# Reading an interface: a minibinder for tetratricopeptide repeat protein 12

A phenylalanine projects from a helix near the start of our target, tetratricopeptide repeat protein 12, and side chains from a 72-residue helical minibinder gather around its ring. Every structure and outcome described here is computed, and no binding has been measured.

Target sequence: MSISLKNLERQNEEFHNFMHKVTEVERIVKKLVSEDQEEQAMGDAEAKKYLGEMNNPEEEILDNENVQLKIKSNRTLINQKAIIEMSSNANTTSQESFMREVEKDAEQRFQEKKIRLEKMGTLKKRAILAFNRNEFEKTLCCYNKALELVKDNHNLFLSRGLTYIKLKLLDKALSDIDRALYLNENSLKGYLLKAKIFYLTEREKEIEEVVREAKERHSKKVDFIDEYIRAFTKDE

Starting binder: SKLTKEIIFKLLKKLNEASKNPSISIENLKKALRVIFYLADQYEGEEELKKEAYKIANERMKKVIKEVEKER

Predicted starting complex, target first:
């Protein structure tokens, strides 16, 4: 199979996965905001299953409690004492000052994150150029710096893992691929790279296990998975 | 990517309208936000979308604070 066919299959897979997730998210949200208590309970169970009970870096930032904790970690802590003072005084100017400070902190954190993501994007572009030139040590340096700026990004772990494979640092590659799969357990690329690592380290029983997991999560892509596995085992 | 933003904004608008109904719990609104943000996070370059989602989360927090102050 040619490289261009694999790229087409990846793009098609990403689009279908997104639309499937959109449909699932719409269903969960409708149940969560339904006035029917039974649907609310079903939505709650489906939301927990969708989120996987696993930590998500954006979940920590976007959770209302995590947002409150971040605001409280600033020098001007919003705590029980401040809430008591607002209740006692019933002062609209104090409430306006509090809300303005919350909004200012939120904007500052957003701008700081925007800057980190822009720097990460530049590093990613440099890494891709270096990778295409077979400069894998430079590629690794770029991805290391990108991961310092934007932690727990599953795509960066996949890219660094592939770079480690090219450098024949297979233990580090496996660690990065496992982190990527922890962050996104439905990553077909993650499973295929893990299978390749197990092939290169002669761990044949584990190849069968990983392929089974990939097929379980991507039951409509069994032929593609088998073709991909056959392609690198054939190169023996 | 423009279609992705429109879908996420549509979901956030639905959630914002639902937040006006007092029979819907704050915990369910938080879960709906987490589910929407999880979907949004899977797309590189969606910083504008994350900015809007973050603003909505902060507006929800402001509402919660106001409700606590009214109930005393």
């Amino acid at each position: 199979m040619s490289i261009s066919l694999k790229n087409l299959e990846r793009q098609n897979e990403e689009f279908h996965n997104f639309m499937h997730k959109v449909t699932e998210v719409e269903r969960i949200v409708k149940k969560l905001v339904s006035e029917d208590q039974e649907e609310q309970a079903m939505g709650d169970a489906e939301a927990k299953k969708y989120l996987g009970e696993m930590n998500n870096p954006e979940e920590e930032i976007l959770d209302n409690e995590n947002v409150q904790l971040k605001i409280k970690s600033n020098r001007t802590l919003i705590n029980q004492k401040a809430i008591i003072e607002m209740s006692s005084n019933a002062n609209t100017t104090s409430q306006e000052s509090f809300m303005r400070e919350v909004e200012k902190d939120a904007e500052q954190r957003f701008q700081e994150k925007k800057i980190r993501l822009e720097k990460m994007g530049t590093l990613k572009k440099r890494a891709i150029l270096a990778f295409n030139r077979n400069e894998f040590e430079k590629t690794l340096c770029c991805y290391n710096k990108a991961l310092e700026l934007v932690k727990d990004n599953h795509n960066l772990f996949l890219s660094r893992g592939l770079t480690y494979i090219k450098l024949k640092l297979l233990d580090k590659a496996l660690s990065d691929i496992d982190r990527a799969l922890y962050l996104n357990e439905n990553s077909l690329k993650g499973y295929l790279l893990k299978a390749k690592i197990f092939y290169l380290t002669e761990r044949e029983k584990e190849i069968e296990e990983v392929v089974r997991e990939a097929k379980e999560r991507h039951s409509k892509k069994v032929d593609f998975i088998d073709e991909y596995i056959r392609a690198f085992t054939k190169d023996e | 990517s423009k279609l992705t933003k429109e879908i996420i904004f549509k979901l956030l608008k639905k959630l914002n309208e639902a937040s006006k109904n007092p029979s819907i719990s704050i915990e369910n609104l938080k879960k709906a936000l987490r589910v929407i943000f999880y979907l949004a996070d899977q797309y590189e370059g969606e910083e504008e979308l994350k900015k809007e989602a973050y603003k909505i989360a902060n507006e929800r927090m402001k509402k919660v604070i106001k409700e606590v102050e009214k109930e005393r």

That ring is target F18, which meets T4 and I7 from binder helix 1 and L39 and Y43 from helix 2. Helix 2 also lays V35 and Y38 against a nonpolar target surface that includes Y50 and L51, while helices 3 and 4 touch the target between Q95 and L117. Each variant is built on and compared with the baseline, meaning the best design so far.

## 1. R34K, L39V, Y54Q and K62R

Are R34K, L39V, Y54Q and K62R together deleterious to predicted binding? Yes, they are, and the starting design remains the baseline.

Binder L39 lies among target F18, K21, V22 and V25, a space that the shorter valine may fill poorly. Binder R34 touches target L51, binder Y54 touches target A106, and binder K62 meets target M99 and forms a salt bridge with E103. The variant cannot be placed reliably, so we cannot tell which contacts survive.

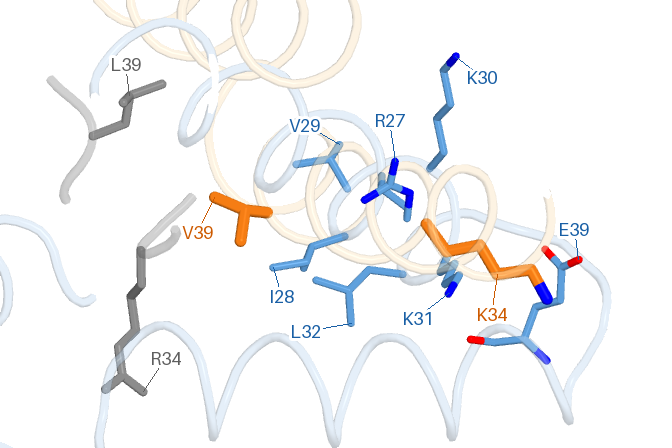
Binder L39V and R34K are overlaid on the earlier pose, with old side chains gray, new ones orange, and target residues, including I28, V29 and L32, blue. Each close-up shows one of several predicted models, with close polar atoms joined by dashes; a bond that most other predictions lack is treated as absent in the text.

## 2. K14W, N28F, K31N and V68L

Does the variant with K14W, N28F, K31N and V68L enhance binding? No, it is predicted to reduce binding, and it is set aside.

In helix 2, binder N28 hydrogen-bonds to target Q40 and the backbone of L32, while binder K31 forms a salt bridge with target D44. Phenylalanine cannot make those hydrogen bonds, and asparagine lacks the charge. Binder K14 and V68 have no stable partners here, so lost polar contacts are a plausible cause, though there is no dependable pose to check.

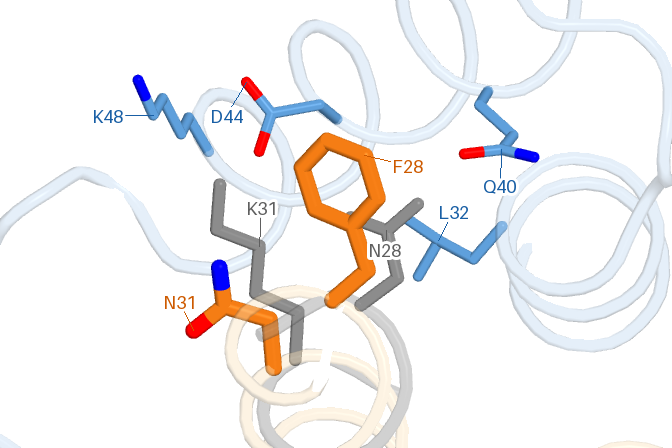
Binder K31N and N28F are overlaid on the earlier pose beside target L32, Q40, D44 and K48.

## 3. K66L

What's the likely effect of K66L? Likely a large gain in predicted binding, and this variant becomes the baseline.

Neither lysine nor leucine at this helix 4 position holds a consistent contact with the target. The pose shifts, however: binder I8 now reaches target F18, and binder K50 leaves the like-charged target K113. Binder K51 and K62 also give up their packing against target F110 and M99. Leucine may act indirectly, by changing how the helices settle, but its own contacts do not explain the gain.

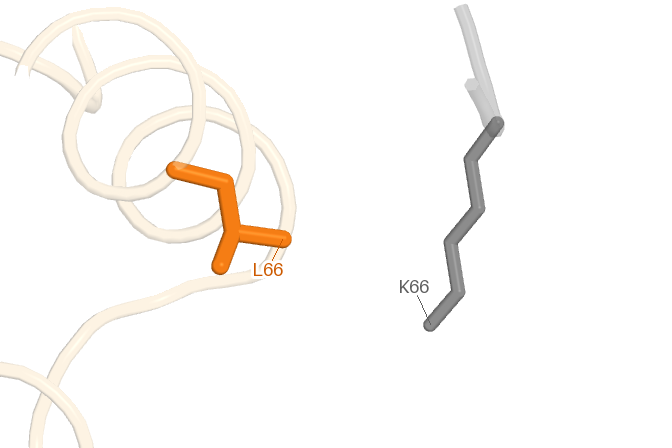
Binder K66L is shown with the old binder overlaid on the new pose and no target residue close enough to draw.

## 4. I8M

Can I8M be regarded as beneficial for engaging the target? No, it is predicted to be detrimental, so isoleucine stays.

Binder I8, in helix 1, rests against target F18. Methionine keeps no regular contact, and the pose shifts. Both are hydrophobic, which suggests that shape matters: a compact, branched side chain may sit against the ring better than a flexible one.

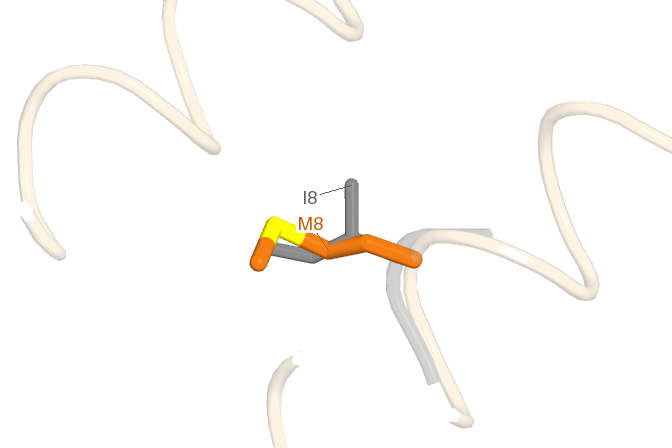
Binder I8M is shown with the old binder overlaid on the new pose and no target residue within drawing range.

## 5. T4D, I7H, K14Q and N21Y

Which direction does predicted affinity move with T4D, I7H, K14Q and N21Y? Downward, leaving the baseline unchanged.

In the baseline, binder K14 forms salt bridges with target E26 and E96, whereas neutral glutamine only grazes E26. Tyrosine loses the hydrogen bond from binder loop residue N21 to target E35. In the shifted pose, binder D4 and H7 still touch target F18, but they bring polar groups to a nonpolar patch, and H7 misses target M99. Any of these changes could contribute.

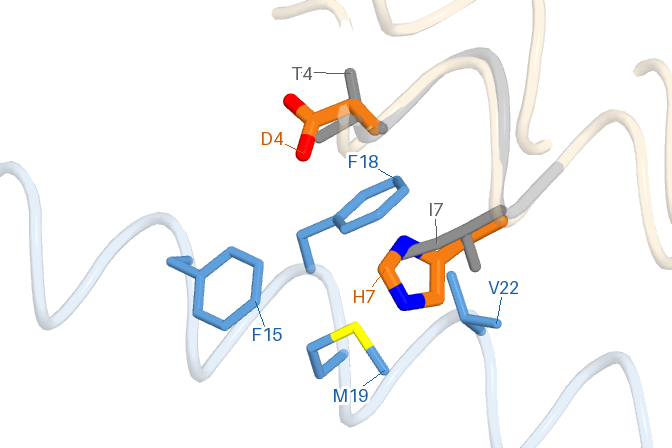
Binder I7H and T4D appear near target F15, F18, M19 and V22, with the old binder overlaid on the new pose.

## 6. I8K, K14S, A18M and E44D

Is the combination of I8K, K14S, A18M and E44D deleterious to binding? Yes, strongly so in the prediction, and it is dropped.

Binder S14 trades the salt bridges to target E26 and E96 for a hydrogen bond to Q95. Binder K8 still touches target F18 but carries a charge into hydrophobic surroundings. Binder M18 keeps alanine's contact with target V33, and binder loop position 44 has no lasting partner either way. The first two replacements look likelier to be responsible, though neither is tested alone.

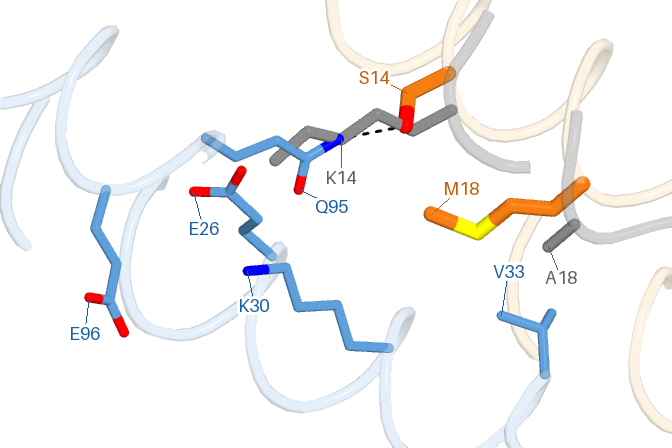
Binder K14S and A18M are shown with target E26, K30, V33, Q95 and E96.

## 7. I7L, K10L, L11V and I36T

Does the variant with I7L, K10L, L11V and I36T enhance binding? No, it sharply reduces modelled binding, and the baseline holds.

The binder adopts a different pose. Its I7 had covered target F18, M19, V22 and M99, and its L11 had leaned on target E26, but neither replacement keeps a stable contact. Binder T36 only brushes target V25 and V29, where isoleucine sat against V29. Binder position 10 stays out of contact. Several modest changes in shape and polarity seem enough to unsettle this face.

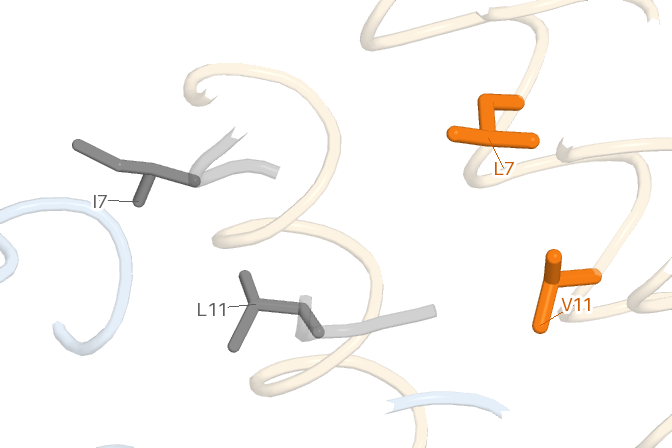
Binder I7L and L11V are shown with the old binder overlaid on the new pose and no target residue near enough to draw.

## 8. E6K, K13I, I26V and L66K

What's the likely effect of E6K, K13I, I26V and L66K? Likely a large loss in computed binding, so none is kept.

None of these binder positions consistently touches the target in the baseline, and the variant has no trustworthy pose. L66K undoes the helpful replacement of variant 3, making it a reasonable suspect, but the other three may also matter.

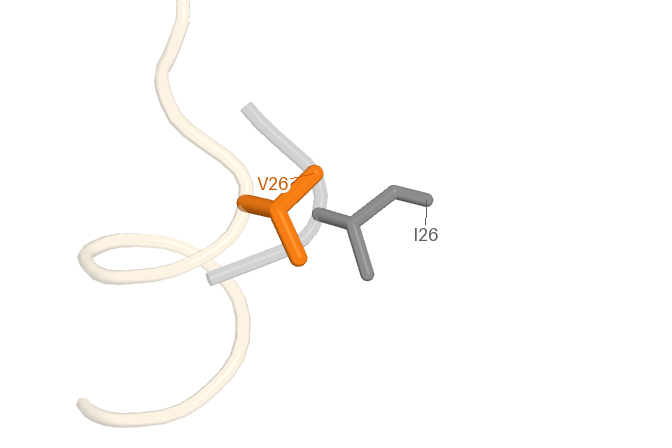
Binder I26V is overlaid on the earlier pose, with no target residue close enough to draw.

## 9. Y38A

Can Y38A be regarded as beneficial for engaging the target? No, it is predicted to be highly detrimental, and tyrosine stays.

Binder Y38 extends from helix 2 onto target Y50 and L51. Alanine removes the whole ring, and the binder can no longer be placed with confidence. Because this replacement comes alone, the loss belongs to this position, probably because a methyl group cannot cover the same surface.

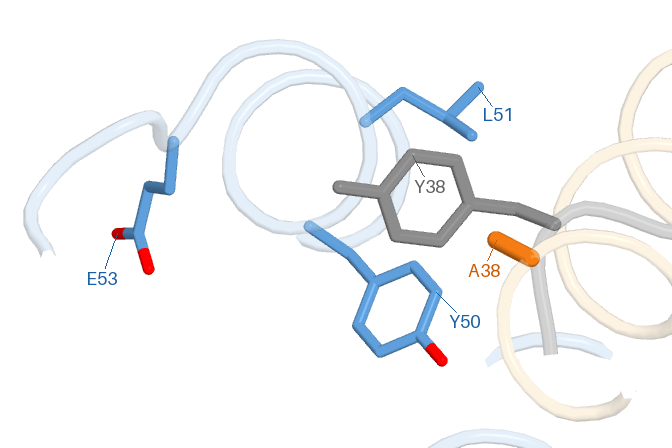
Binder Y38A is overlaid on the earlier pose beside target Y50, L51 and E53.

## 10. T4M, E6M, K10E and K13V

Which direction does expected affinity move with T4M, E6M, K10E and K13V? Downward, so the baseline stands.

All four lie in helix 1. As the pose shifts, binder M4 keeps threonine's contact with target F18 and adds F15. The other three positions have no persistent target partner before or after. The contacts do not explain the loss, a reminder that added packing at one position does not guarantee a better design.

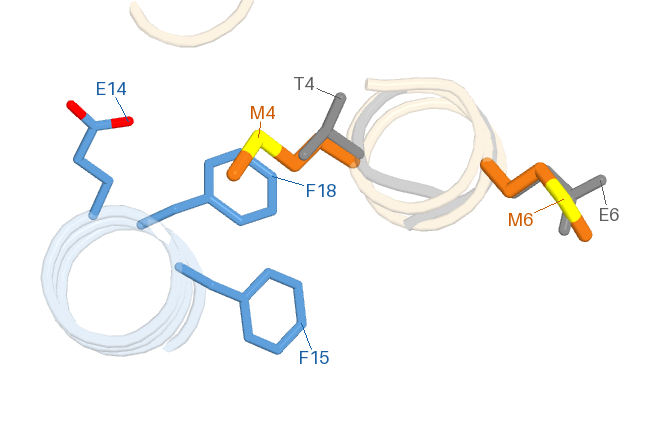
Binder T4M and E6M appear with target E14, F15 and F18, with the old binder overlaid on the new pose.

## 11. E6P, L11P, K13R and V35S

Are E6P, L11P, K13R and V35S deleterious to predicted binding? Yes, severely, and they are discarded.

Binder V35 nestles among target V25, I28, A47, Y50 and L51, which the small, polar serine hardly reaches. Binder P11 loses leucine's contact with target E26, and both prolines may distort helix 1, since proline cannot donate a backbone hydrogen bond. In a different pose, binder P6 meets target F110 and binder R13 pairs with target E103, evidently without making up the difference.

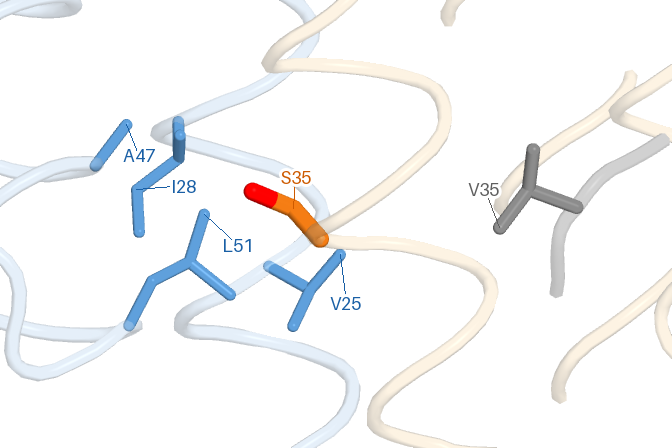
Binder V35S appears among target V25, I28, A47 and L51, with the old binder overlaid on the new pose.

## 12. K13E

Does the K13E variant enhance binding? No, it greatly reduces predicted binding, so lysine remains.

Binder K13, in helix 1, has no regular target partner, and the variant yields no reliable pose, so contacts offer no explanation. Reversing the charge might disturb longer-range attraction or the binder's own helix. A residue without a visible partner is not necessarily free to change.

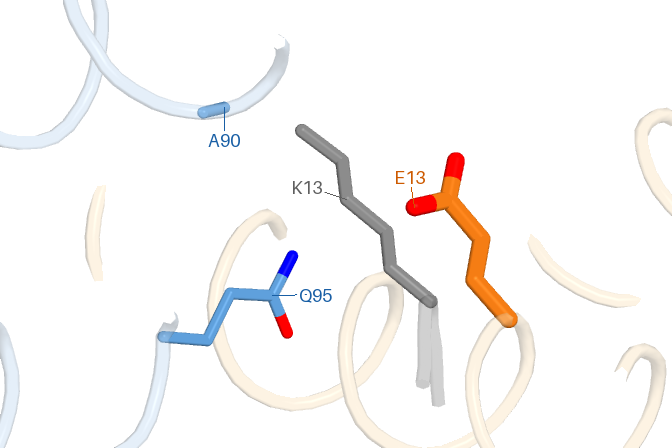
Binder K13E is overlaid on the earlier pose near target A90 and Q95.

## 13. S23K

What's the likely effect of S23K? Likely no real change in modelled binding, and the baseline keeps its serine.

This binder loop position only skims target E35. Lysine could in principle pair with that carboxylate, but it too makes only glancing contact, although the pose shifts. Nearby opposite charges do not always form a salt bridge.

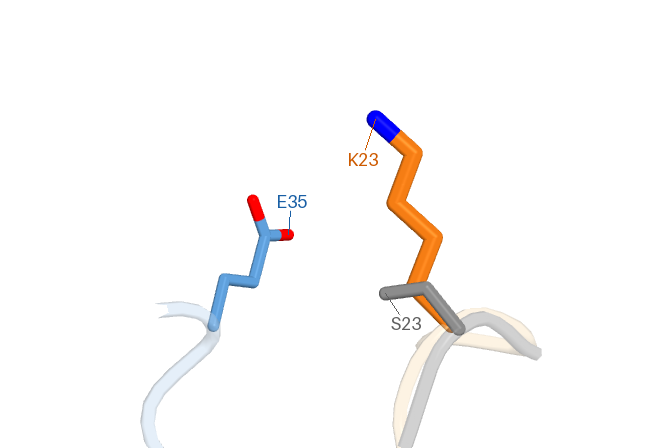
Binder S23K is shown beside target E35.

## 14. L3Q, T4I, I7T and Y43H

Can L3Q, T4I, I7T and Y43H be regarded as beneficial? No, together they are detrimental to computed binding and are not retained.

The pose shifts, and binder I4 and H43 still meet target F18. Binder T7 keeps target F18 and V22 but loses M19 and M99, while binder position 3 has no firm contact in either form. A smaller, more polar surface around the target's ring may be the cost.

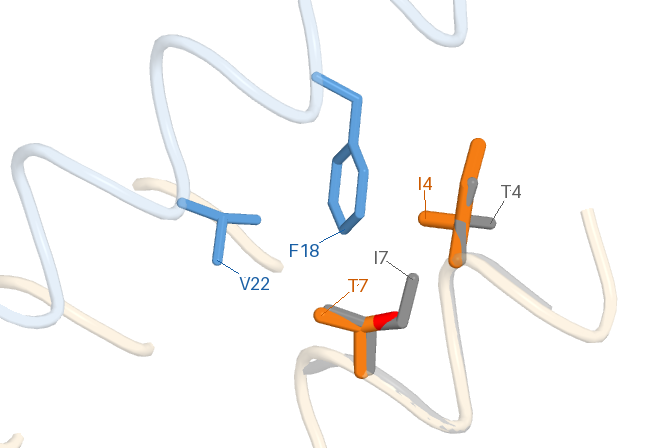
Binder I7T and T4I appear beside target F18 and V22, with the old binder overlaid on the new pose.

## 15. L29M

Which direction does predicted affinity move with L29M? It stays about where it is, and the replacement is not adopted.

Binder L29, in helix 2, just brushes target V33, and methionine makes no lasting contact. There seems to be little at stake in this exchange of nonpolar residues at the edge of the interface.

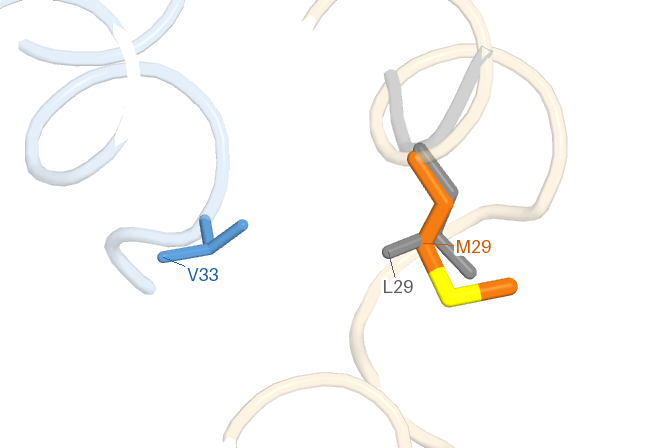
Binder L29M is shown near target V33.

## 16. T4M, K10E, E44M and K70M

Is the combination of T4M, K10E, E44M and K70M deleterious to binding? No, it is predicted to be advantageous, and all four replacements enter the baseline.

Binder K70 had no stable partner, but in the shifted pose M70 reaches from helix 4 into a largely hydrophobic patch formed by target K189, L192, L193, F224 and Y228. Binder M4 adds target E14 and F15 to its contact with F18, while binder positions 10 and 44 remain unengaged. Elsewhere, binder L11 gains target V22, binder Y38 gains target K125 and I128, and binder N28 loses its packing against target L32.

T4M and K10E also appear in variant 10, which fared worse, so they do not ensure a gain. M70 is the most persuasive explanation, but no variant isolates it.

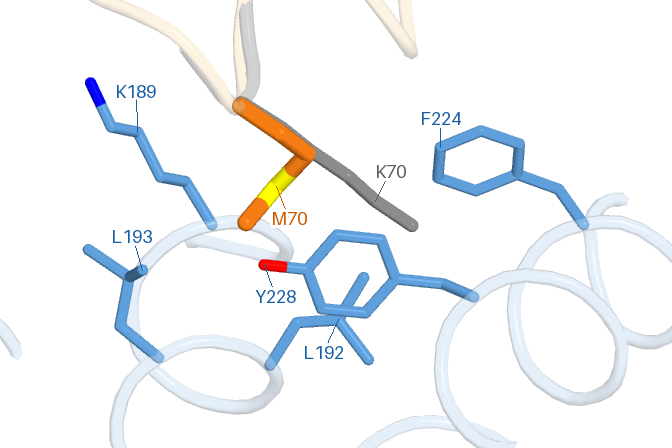
Binder K70M appears among target K189, L192, L193, F224 and Y228, with the old binder overlaid on the new pose.

## 17. K50I

Does the K50I variant enhance binding? No, it reduces predicted binding, and lysine is kept.

Neither residue at this helix 3 position holds on to the target. Elsewhere, binder V35 loses target L51, and binder Y38 loses target K125 and I128. Binder R34 and Y54 gain target N132 and F224, respectively, but binder E59 approaches the like-charged target E227. The loss may therefore be indirect, arising from looser helix 2 packing and some repulsion.

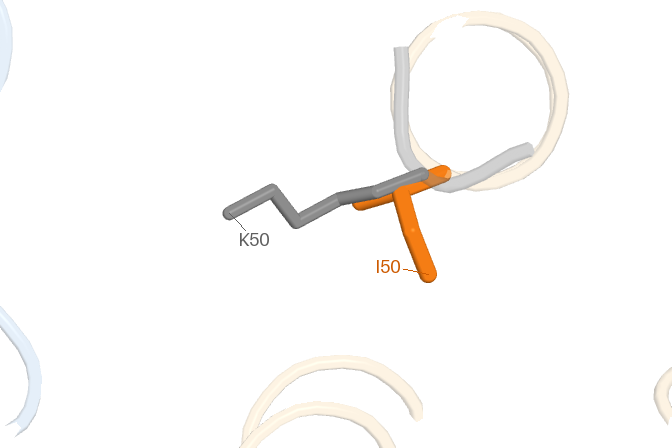
Binder K50I is shown with no target residue close enough to draw.

## What this target wants from a binder

The best design is variant 16, which carries T4M, K10E, E44M, K66L and K70M. It is predicted to bind far better than the start, and its interface is modelled with confidence.

Final binder: SKLMKEIIFELLKKLNEASKNPSISIENLKKALRVIFYLADQYMGEEELKKEAYKIANERMKKVILEVEMER

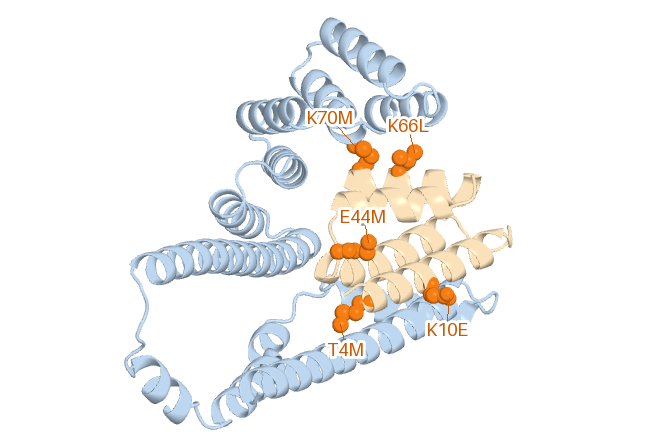
The whole final complex is shown with the target pale blue, the binder pale orange, and side chains that differ from the start as orange spheres.

The predictions favor a well-fitted hydrophobic face around target F18 and V22, supplied by binder M4, I7, I8, L11, L39 and Y43. Against target Y50 and L51, they favor a nonpolar residue at binder position 35 and a large ring at 38. Single replacements support I8 and Y38 directly, while the rest depend on contacts and grouped changes.

They also favor nonpolar side chains on helix 4. In the final pose, binder L66 lies against target K221 and F224, and binder M70 occupies the neighboring patch. Around these cores, the favored design keeps complementary polar pairs: binder K14 and K31 form salt bridges with target E26 and D44, and binder N21 and N28 hydrogen-bond to target E35 and Q40.

The predictions argue against shrinking the hydrophobic contacts or making them polar, removing those polar partners, and placing prolines in helix 1. They also favor lysine over glutamate at binder position 13 and over isoleucine at 50, even though neither lysine has a steady partner on the target.